The target is the EIIB type-2 domain of the mannitol-specific PTS system EIICB component from Mycoplasma pneumoniae: SQVTFVCDAGMGSSTMGAAIFRKELKNQNIEDITVINKAIVDLKDEKVIITISQLYDRVKAKRADATIYTINQFLDKQGYLTIIEKIKNEKN

The starting binder is a 124-residue nanobody: QVQLQESGGGLVQAGGSLRLSCTTSGFTSNNYVLSWFRQAPGEEREFVGAIDVEDDVTDYADSVKGRFTISRDNAKNTFYLQMNSLKTEDTAVYYCAKIPTSNDYRRSGNVDYWGQGTQVTVSS

A model of the two together, with the target as the first chain:
Amino acid sequence: SQVTFVCDAGMGSSTMGAAIFRKELKNQNIEDITVINKAIVDLKDEKVIITISQLYDRVKAKRADATIYTINQFLDKQGYLTIIEKIKNEKN
Amino acid sequence: QVQLQESGGGLVQAGGSLRLSCTTSGFTSNNYVLSWFRQAPGEEREFVGAIDVEDDVTDYADSVKGRFTISRDNAKNTFYLQMNSLKTEDTAVYYCAKIPTSNDYRRSGNVDYWGQGTQVTVSS
């Protein structure tokens, strides 16, 4: 499955956030999730998105049918742990 | 007291390499990002790269990705910026900066503490 980190140009810690998220997936031995980064303008058919609260309305407007998780800032390791648990529960 | 001091700047020919150092003191080594910024004459400070000390992950501006590498030596309380394949447009004063992890490390307005800067000049 795929998780897409979404940022806006000039707002951005999303690359470091994606790296933290990948590290936590590895720590939990989760190997079936691919993490990518995209700008809002490049979104097309992504199903699972992580973004910051500031961008939620813009991301939802473009991807209303996606599952959108928000965090307050991209270096929020605890927020990523919570999101990982939610994703695991959806794979029942 | 939190203090940062850059060193290692100088004159280098295009295509060359240079390693900058940022010696730190007064850091508690949790929940901070160490960023490098640069400022060319007449321009605003521009993000170069950053390292999250807690998780040891890095991020770089597109203009330097693949050419610059951030590393650290905890025994010496020092962070490094290794700059390879230097170009004339890399000419600037380079600053290290300490930023709380709750702030966007790419924005100079979010910096808690700055170093004094070290000049890098790349000649053709």

The site runs from the target's Gly12 and Ser13 along a helical face bearing Met16, Ala19, Ile20 and Lys23, with Leu75 and Lys77 nearby. The binder's CDR2 lies against that face and Lys77, while CDR3 reaches Gly12, Ser13, Met16 and Leu75. Numbering is sequential along each chain, not by an antibody scheme.

All structures and outcomes here are computed, with nothing measured in a lab. A mutation is carried forward only if it improves on the best design so far.

## Design 1: Thr101 to Pro

The binder's Thr101, in CDR3, rests against the target's Leu75. Given proline here, the model expects slightly improved binding, and the mutation is kept. Proline preserves the Leu75 contact and may stiffen the loop, although the binder's Asp55 loses its salt bridge to the target's Lys77.

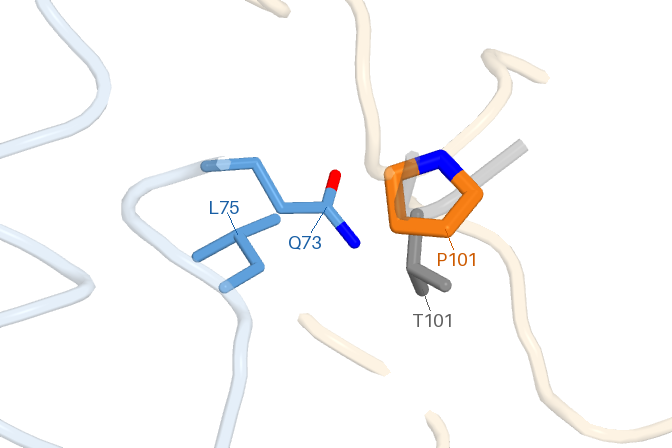
Thr101 to Pro, with the old side chain in gray, the new one in orange and the target's Gln73 and Leu75 in blue. Dashes in these pictures mark polar contacts in a single prediction; the text goes by what most predictions agree on, which may be fewer bonds.

## Design 2: Asp55 to Glu

Asp55, in CDR2, touches the target's Ile20, and its backbone hydrogen-bonds to Lys23. Modeling suggests that the binder retains about the same affinity with glutamate, so aspartate stays. The longer side chain forms salt bridges with the target's Lys23 and Lys77 but also approaches Glu24, whose like charge may cancel the benefit.

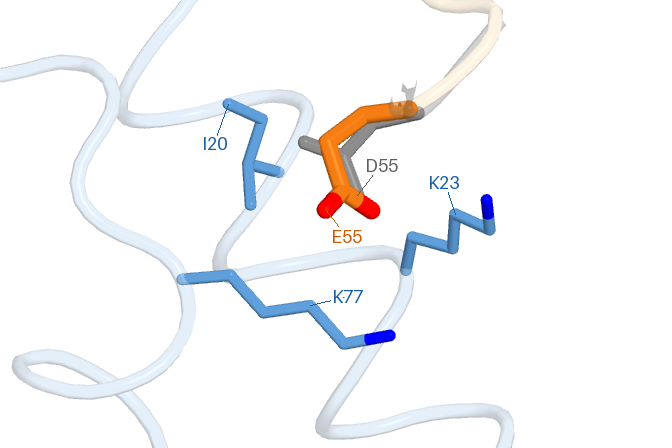
Asp55 to Glu, beside the target's Ile20, Lys23 and Lys77.

## Design 3: Ser102 to Val

The backbone of Ser102, in CDR3, hydrogen-bonds to the target's Gln73. The valine variant's predicted affinity seems level with that of the best design so far, so it is set aside. Valine loses that bond and only grazes Gln73 and Leu75. The binder's Asn103 may compensate through new contacts with the target's Ser13, Ile52 and Asn72.

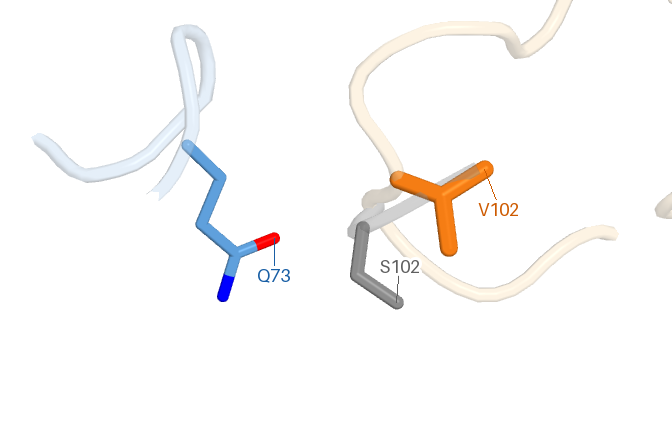
Ser102 to Val, near the target's Gln73.

## Design 4: Asp104 to Val

Asp104, in CDR3, hydrogen-bonds to the backbone of the target's Gly12. If valine is introduced, the computed verdict is impaired binding, and aspartate remains. The model finds no reliable placement for this variant. Valine's side chain cannot hydrogen-bond, and the loop as it stands may offer nothing in exchange.

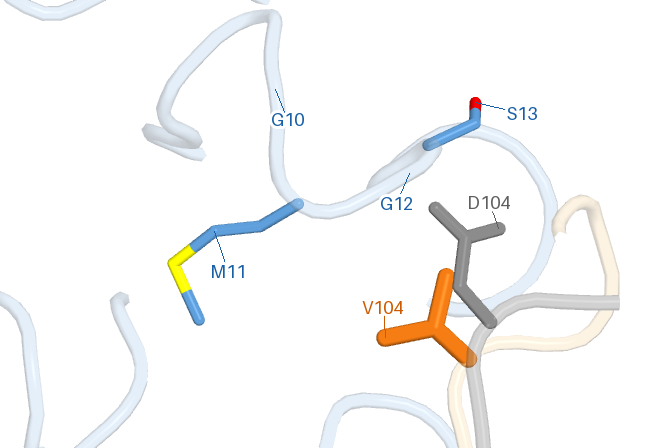
Asp104 to Val, with the target's Gly10 through Ser13.

## Design 5: Ala50 to Trp

Ala50, in CDR2, only brushes the target's Met16. Given tryptophan, the model expects greatly diminished binding, and the mutation is dropped. The resulting complex is too uncertain to read contacts from, but a large ring replacing a methyl group plausibly crowds its surroundings.

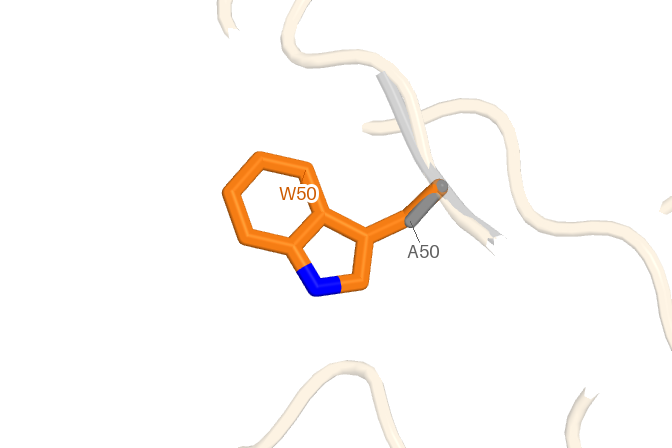
Ala50 to Trp, with the old binder laid onto the new pose and no target residue close enough to draw.

## Design 6: Asn103 to Thr

Asn103, in CDR3, makes glancing contact with the target's Ser13. Modeling suggests that the binder loses affinity with threonine, so asparagine stays. No dependable binding geometry emerges, and so faint an original contact does not explain the loss.

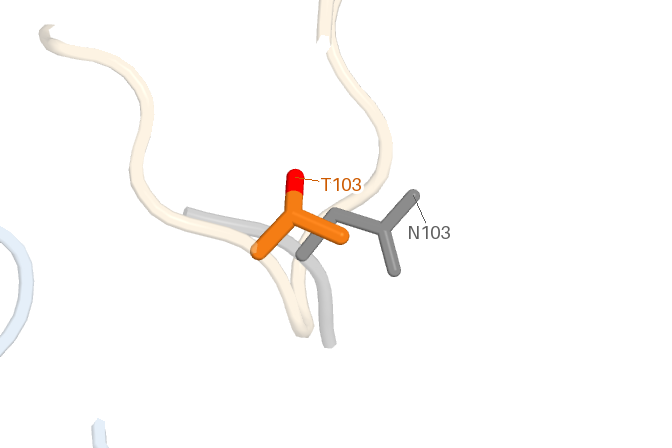
Asn103 to Thr, with no target residue near enough to be shown.

## Design 7: Asp104 to Thr

Threonine now replaces the CDR3 aspartate that bonds to the target's Gly12 backbone. Predicted affinity appears about the same as for the best design so far, which stands. Threonine makes no lasting target contact. Gains elsewhere may offset this: the binder's Asp55 pairs with the target's Lys77, and the binder's Asn103 backbone bonds to the target's Ser13.

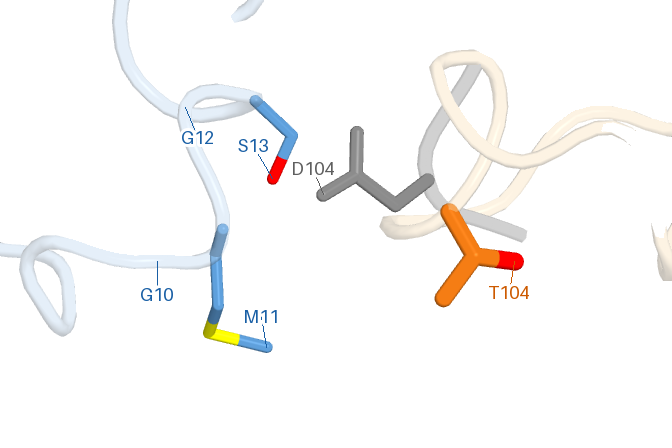
Asp104 to Thr, alongside the target's Gly10 through Ser13.

## Design 8: Ser102 to Tyr

This mutation puts an aromatic ring on the CDR3 position whose backbone bonds to the target's Gln73. With tyrosine introduced, the prediction is weaker binding, and serine is retained. The model cannot settle on a pose. Since valine is tolerated here, size is a likelier problem than the loss of serine itself.

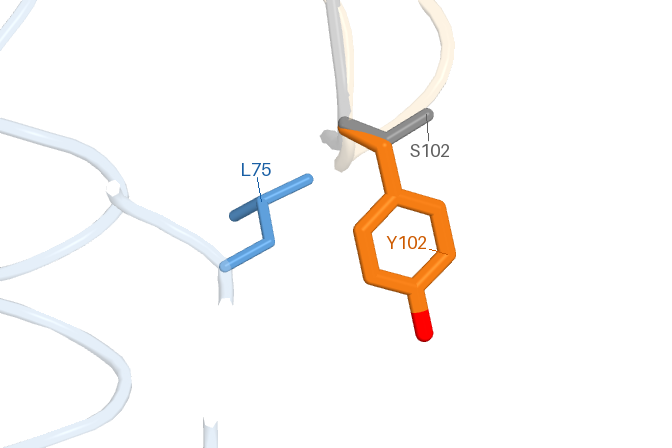
Ser102 to Tyr near the target's Leu75, with the old binder overlaid on the new pose.

## Design 9: Pro101 to Val

The binder's Pro101 sits against the target's Leu75. Given valine, the model expects essentially unaltered binding, so proline stays. Valine touches both Leu75 and Gln73, while other contacts come and go. A compact nonpolar side chain may matter more here than proline's rigidity.

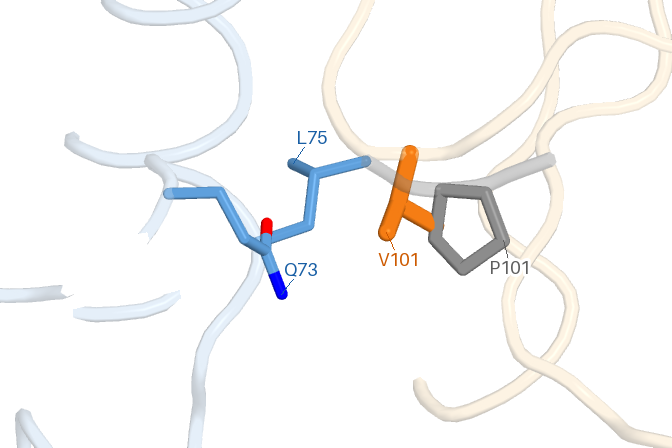
Pro101 to Val, beside the target's Gln73 and Leu75.

## Design 10: Arg106 to Thr

Arg106, in CDR3, lies against the target's Gly12. Modeling suggests that threonine costs the binder affinity, and it is not adopted. There is no trustworthy pose to inspect. Glycine leaves the helix backbone exposed, and threonine may be too short to cover it.

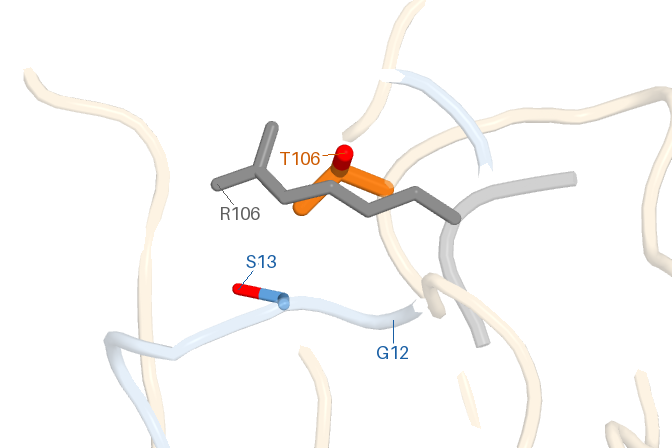
Arg106 to Thr, with the target's Gly12 and Ser13.

## Design 11: Asp52 to Tyr

The binder's Asp52, in CDR2, contacts the target's Met16. The tyrosine variant's predicted affinity is higher, making it the best design so far. Tyrosine keeps Met16 and also reaches the target's Ile20 and Leu75. This hydrophobic patch probably suits a broad aromatic ring better than a short, charged side chain that is costly to remove from water.

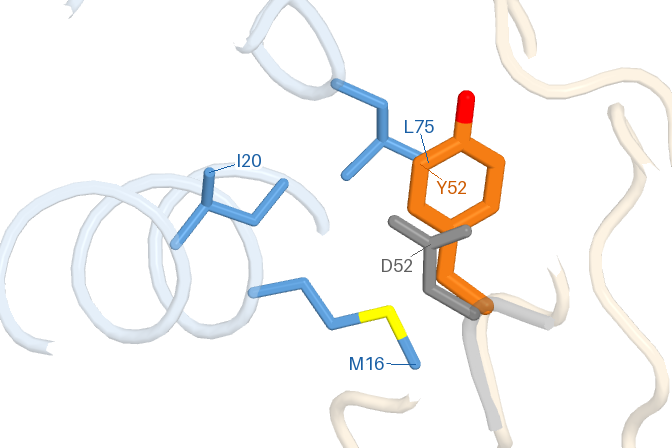
Asp52 to Tyr, with the target's Met16, Ile20 and Leu75.

## Design 12: Arg106 to Trp

With Tyr52 in the binder, tryptophan replaces the arginine covering the target's Gly12. The computed verdict is severely impaired binding, so arginine remains. Tryptophan meets the target's Met11 and Ser13 instead, and Tyr52 loses its contact with the target's Met16. With these loop neighbors, fitting the ring seems to disturb the wider interface.

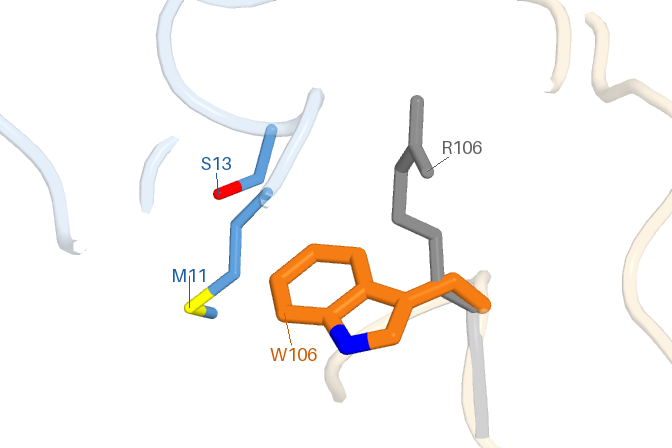
Arg106 to Trp near the target's Met11 and Ser13, with the old binder superimposed on the new pose.

## Design 13: Asp55 to Glu, Asp104 to Val, Arg106 to Trp and Asn110 to Asp

Beforehand, the binder's Asp55 contacts the target's Lys23 and Lys77. In CDR3, Asp104 and Arg106 meet the target's Gly12, and Asn110 has no stable partner on the target. Given all four mutations, the model expects improved binding, and all are carried forward.

Glu55 forms a salt bridge with the target's Lys23 and lies against Ile20 and Lys77, though close to Glu24. Val104 touches the target's Met11, and its backbone hydrogen-bonds with Gly12 and Ser13. Trp106 covers the target's Gly12, Ser13 and Met16, while the binder's Tyr105 moves from Ser13 and Met16 to Gly10 and Met11. Asp110 makes no steady contact.

Singly, in earlier backgrounds, Glu55 is predicted to be neutral and Val104 and Trp106 harmful. Together the mutations may let CDR3 settle differently, but none can take the credit alone.

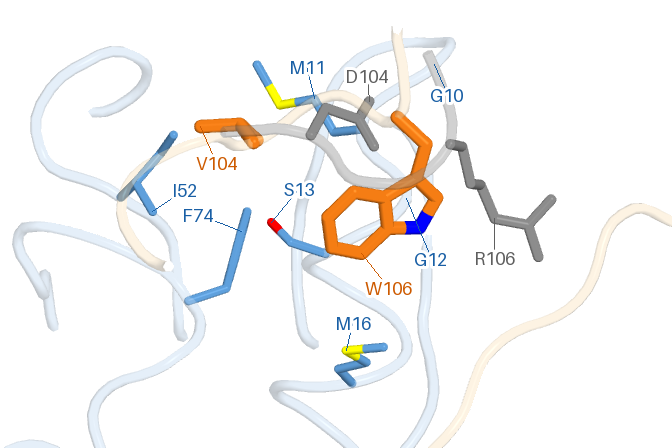
Asp104 to Val and Arg106 to Trp, with the target's Gly10 through Ser13, Met16, Ile52 and Phe74.

## Design 14: Glu55 to Leu

The binder's Glu55 pairs with the target's Lys23 and touches Ile20 and Lys77. Modeling suggests that affinity falls with leucine, so glutamate stays. Leucine keeps Ile20 and the backbone bond to Lys23, but loses the salt bridge and the Lys77 contact, and neighboring CDR2 residues lose some packing. An acid apparently suits these lysines despite the target's nearby Glu24.

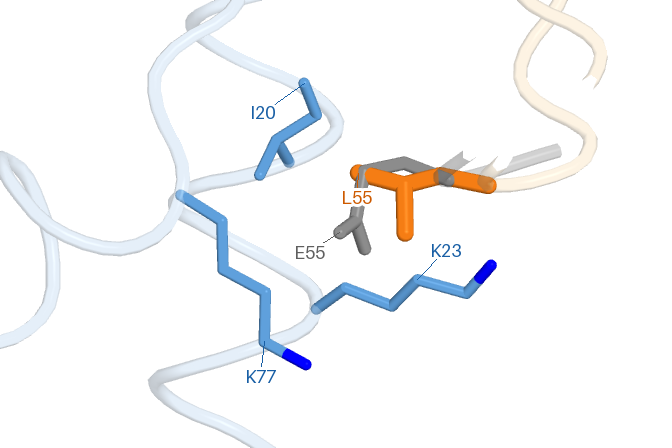
Glu55 to Leu, among the target's Ile20, Lys23 and Lys77.

## Design 15: Val104 to Gln

The binder's Val104 touches the target's Met11 and bonds through its backbone to Gly12 and Ser13. The glutamine variant's predicted affinity seems slightly higher, and it is kept. Glutamine gives up the Gly12 bond but adds a side-chain hydrogen bond to Ser13 and reaches the target's Ile52. The binder's Tyr105 also gains a bond to the target's Asp8. Greater reach with a polar tip may explain the small gain.

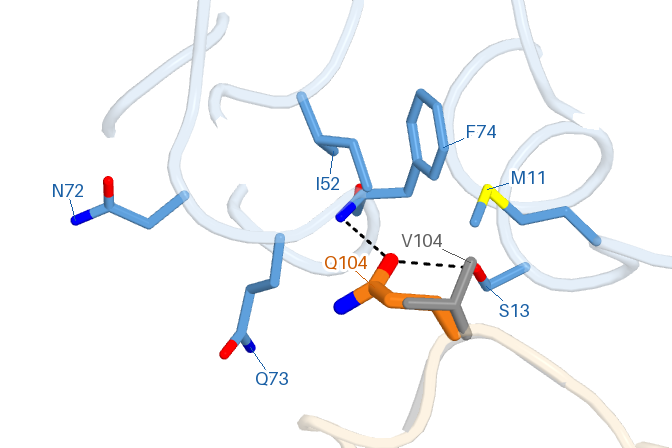
Val104 to Gln, with the target's Met11, Ser13, Ile52 and Asn72 through Phe74.

## The final design and what the target wants

Design 15 is the best overall: QVQLQESGGGLVQAGGSLRLSCTTSGFTSNNYVLSWFRQAPGEEREFVGAIYVEEDVTDYADSVKGRFTISRDNAKNTFYLQMNSLKTEDTAVYYCAKIPPSNQYWRSGDVDYWGQGTQVTVSS

It differs from the start by Tyr52, Glu55, Pro101, Gln104, Trp106 and Asp110. Its predicted binding is far better than the starting design's, though the modeled interface is only moderately confident.

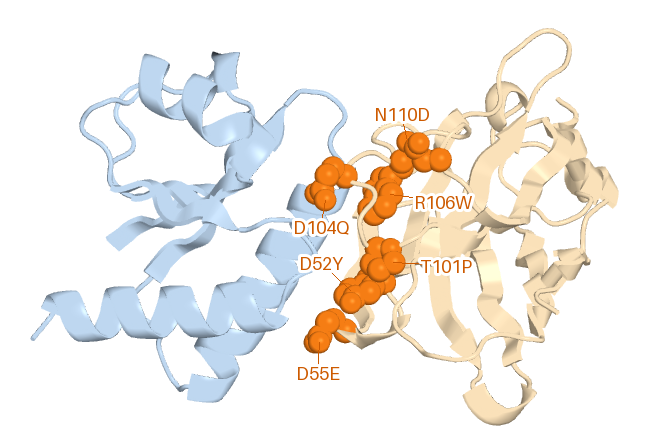
The final complex, with the target in pale blue, the binder in pale orange and the mutated side chains as orange spheres.

In the binder's CDR2, the predictions favor an aromatic ring at 52 across the target's Met16, Ile20 and Leu75, and an acid at 55 beside Lys23 and Lys77. The binder's Val57 and Asp59 also line the helix, though neither is varied here.

In CDR3, they favor a compact nonpolar residue at 101 against the target's Leu75, and glutamine at 104 bonding to the target's Ser13. The binder's Tyr105 and Trp106 complete the contact along the target's stretch from Asp8 to Met16, with tryptophan favored only alongside its companion mutations.

The predictions argue against bulky rings at binder positions 50 and 102, threonine at 103 or 106, leucine at 55, and introducing Val104 or Trp106 alone. Positions 104 to 106 are best treated as a unit.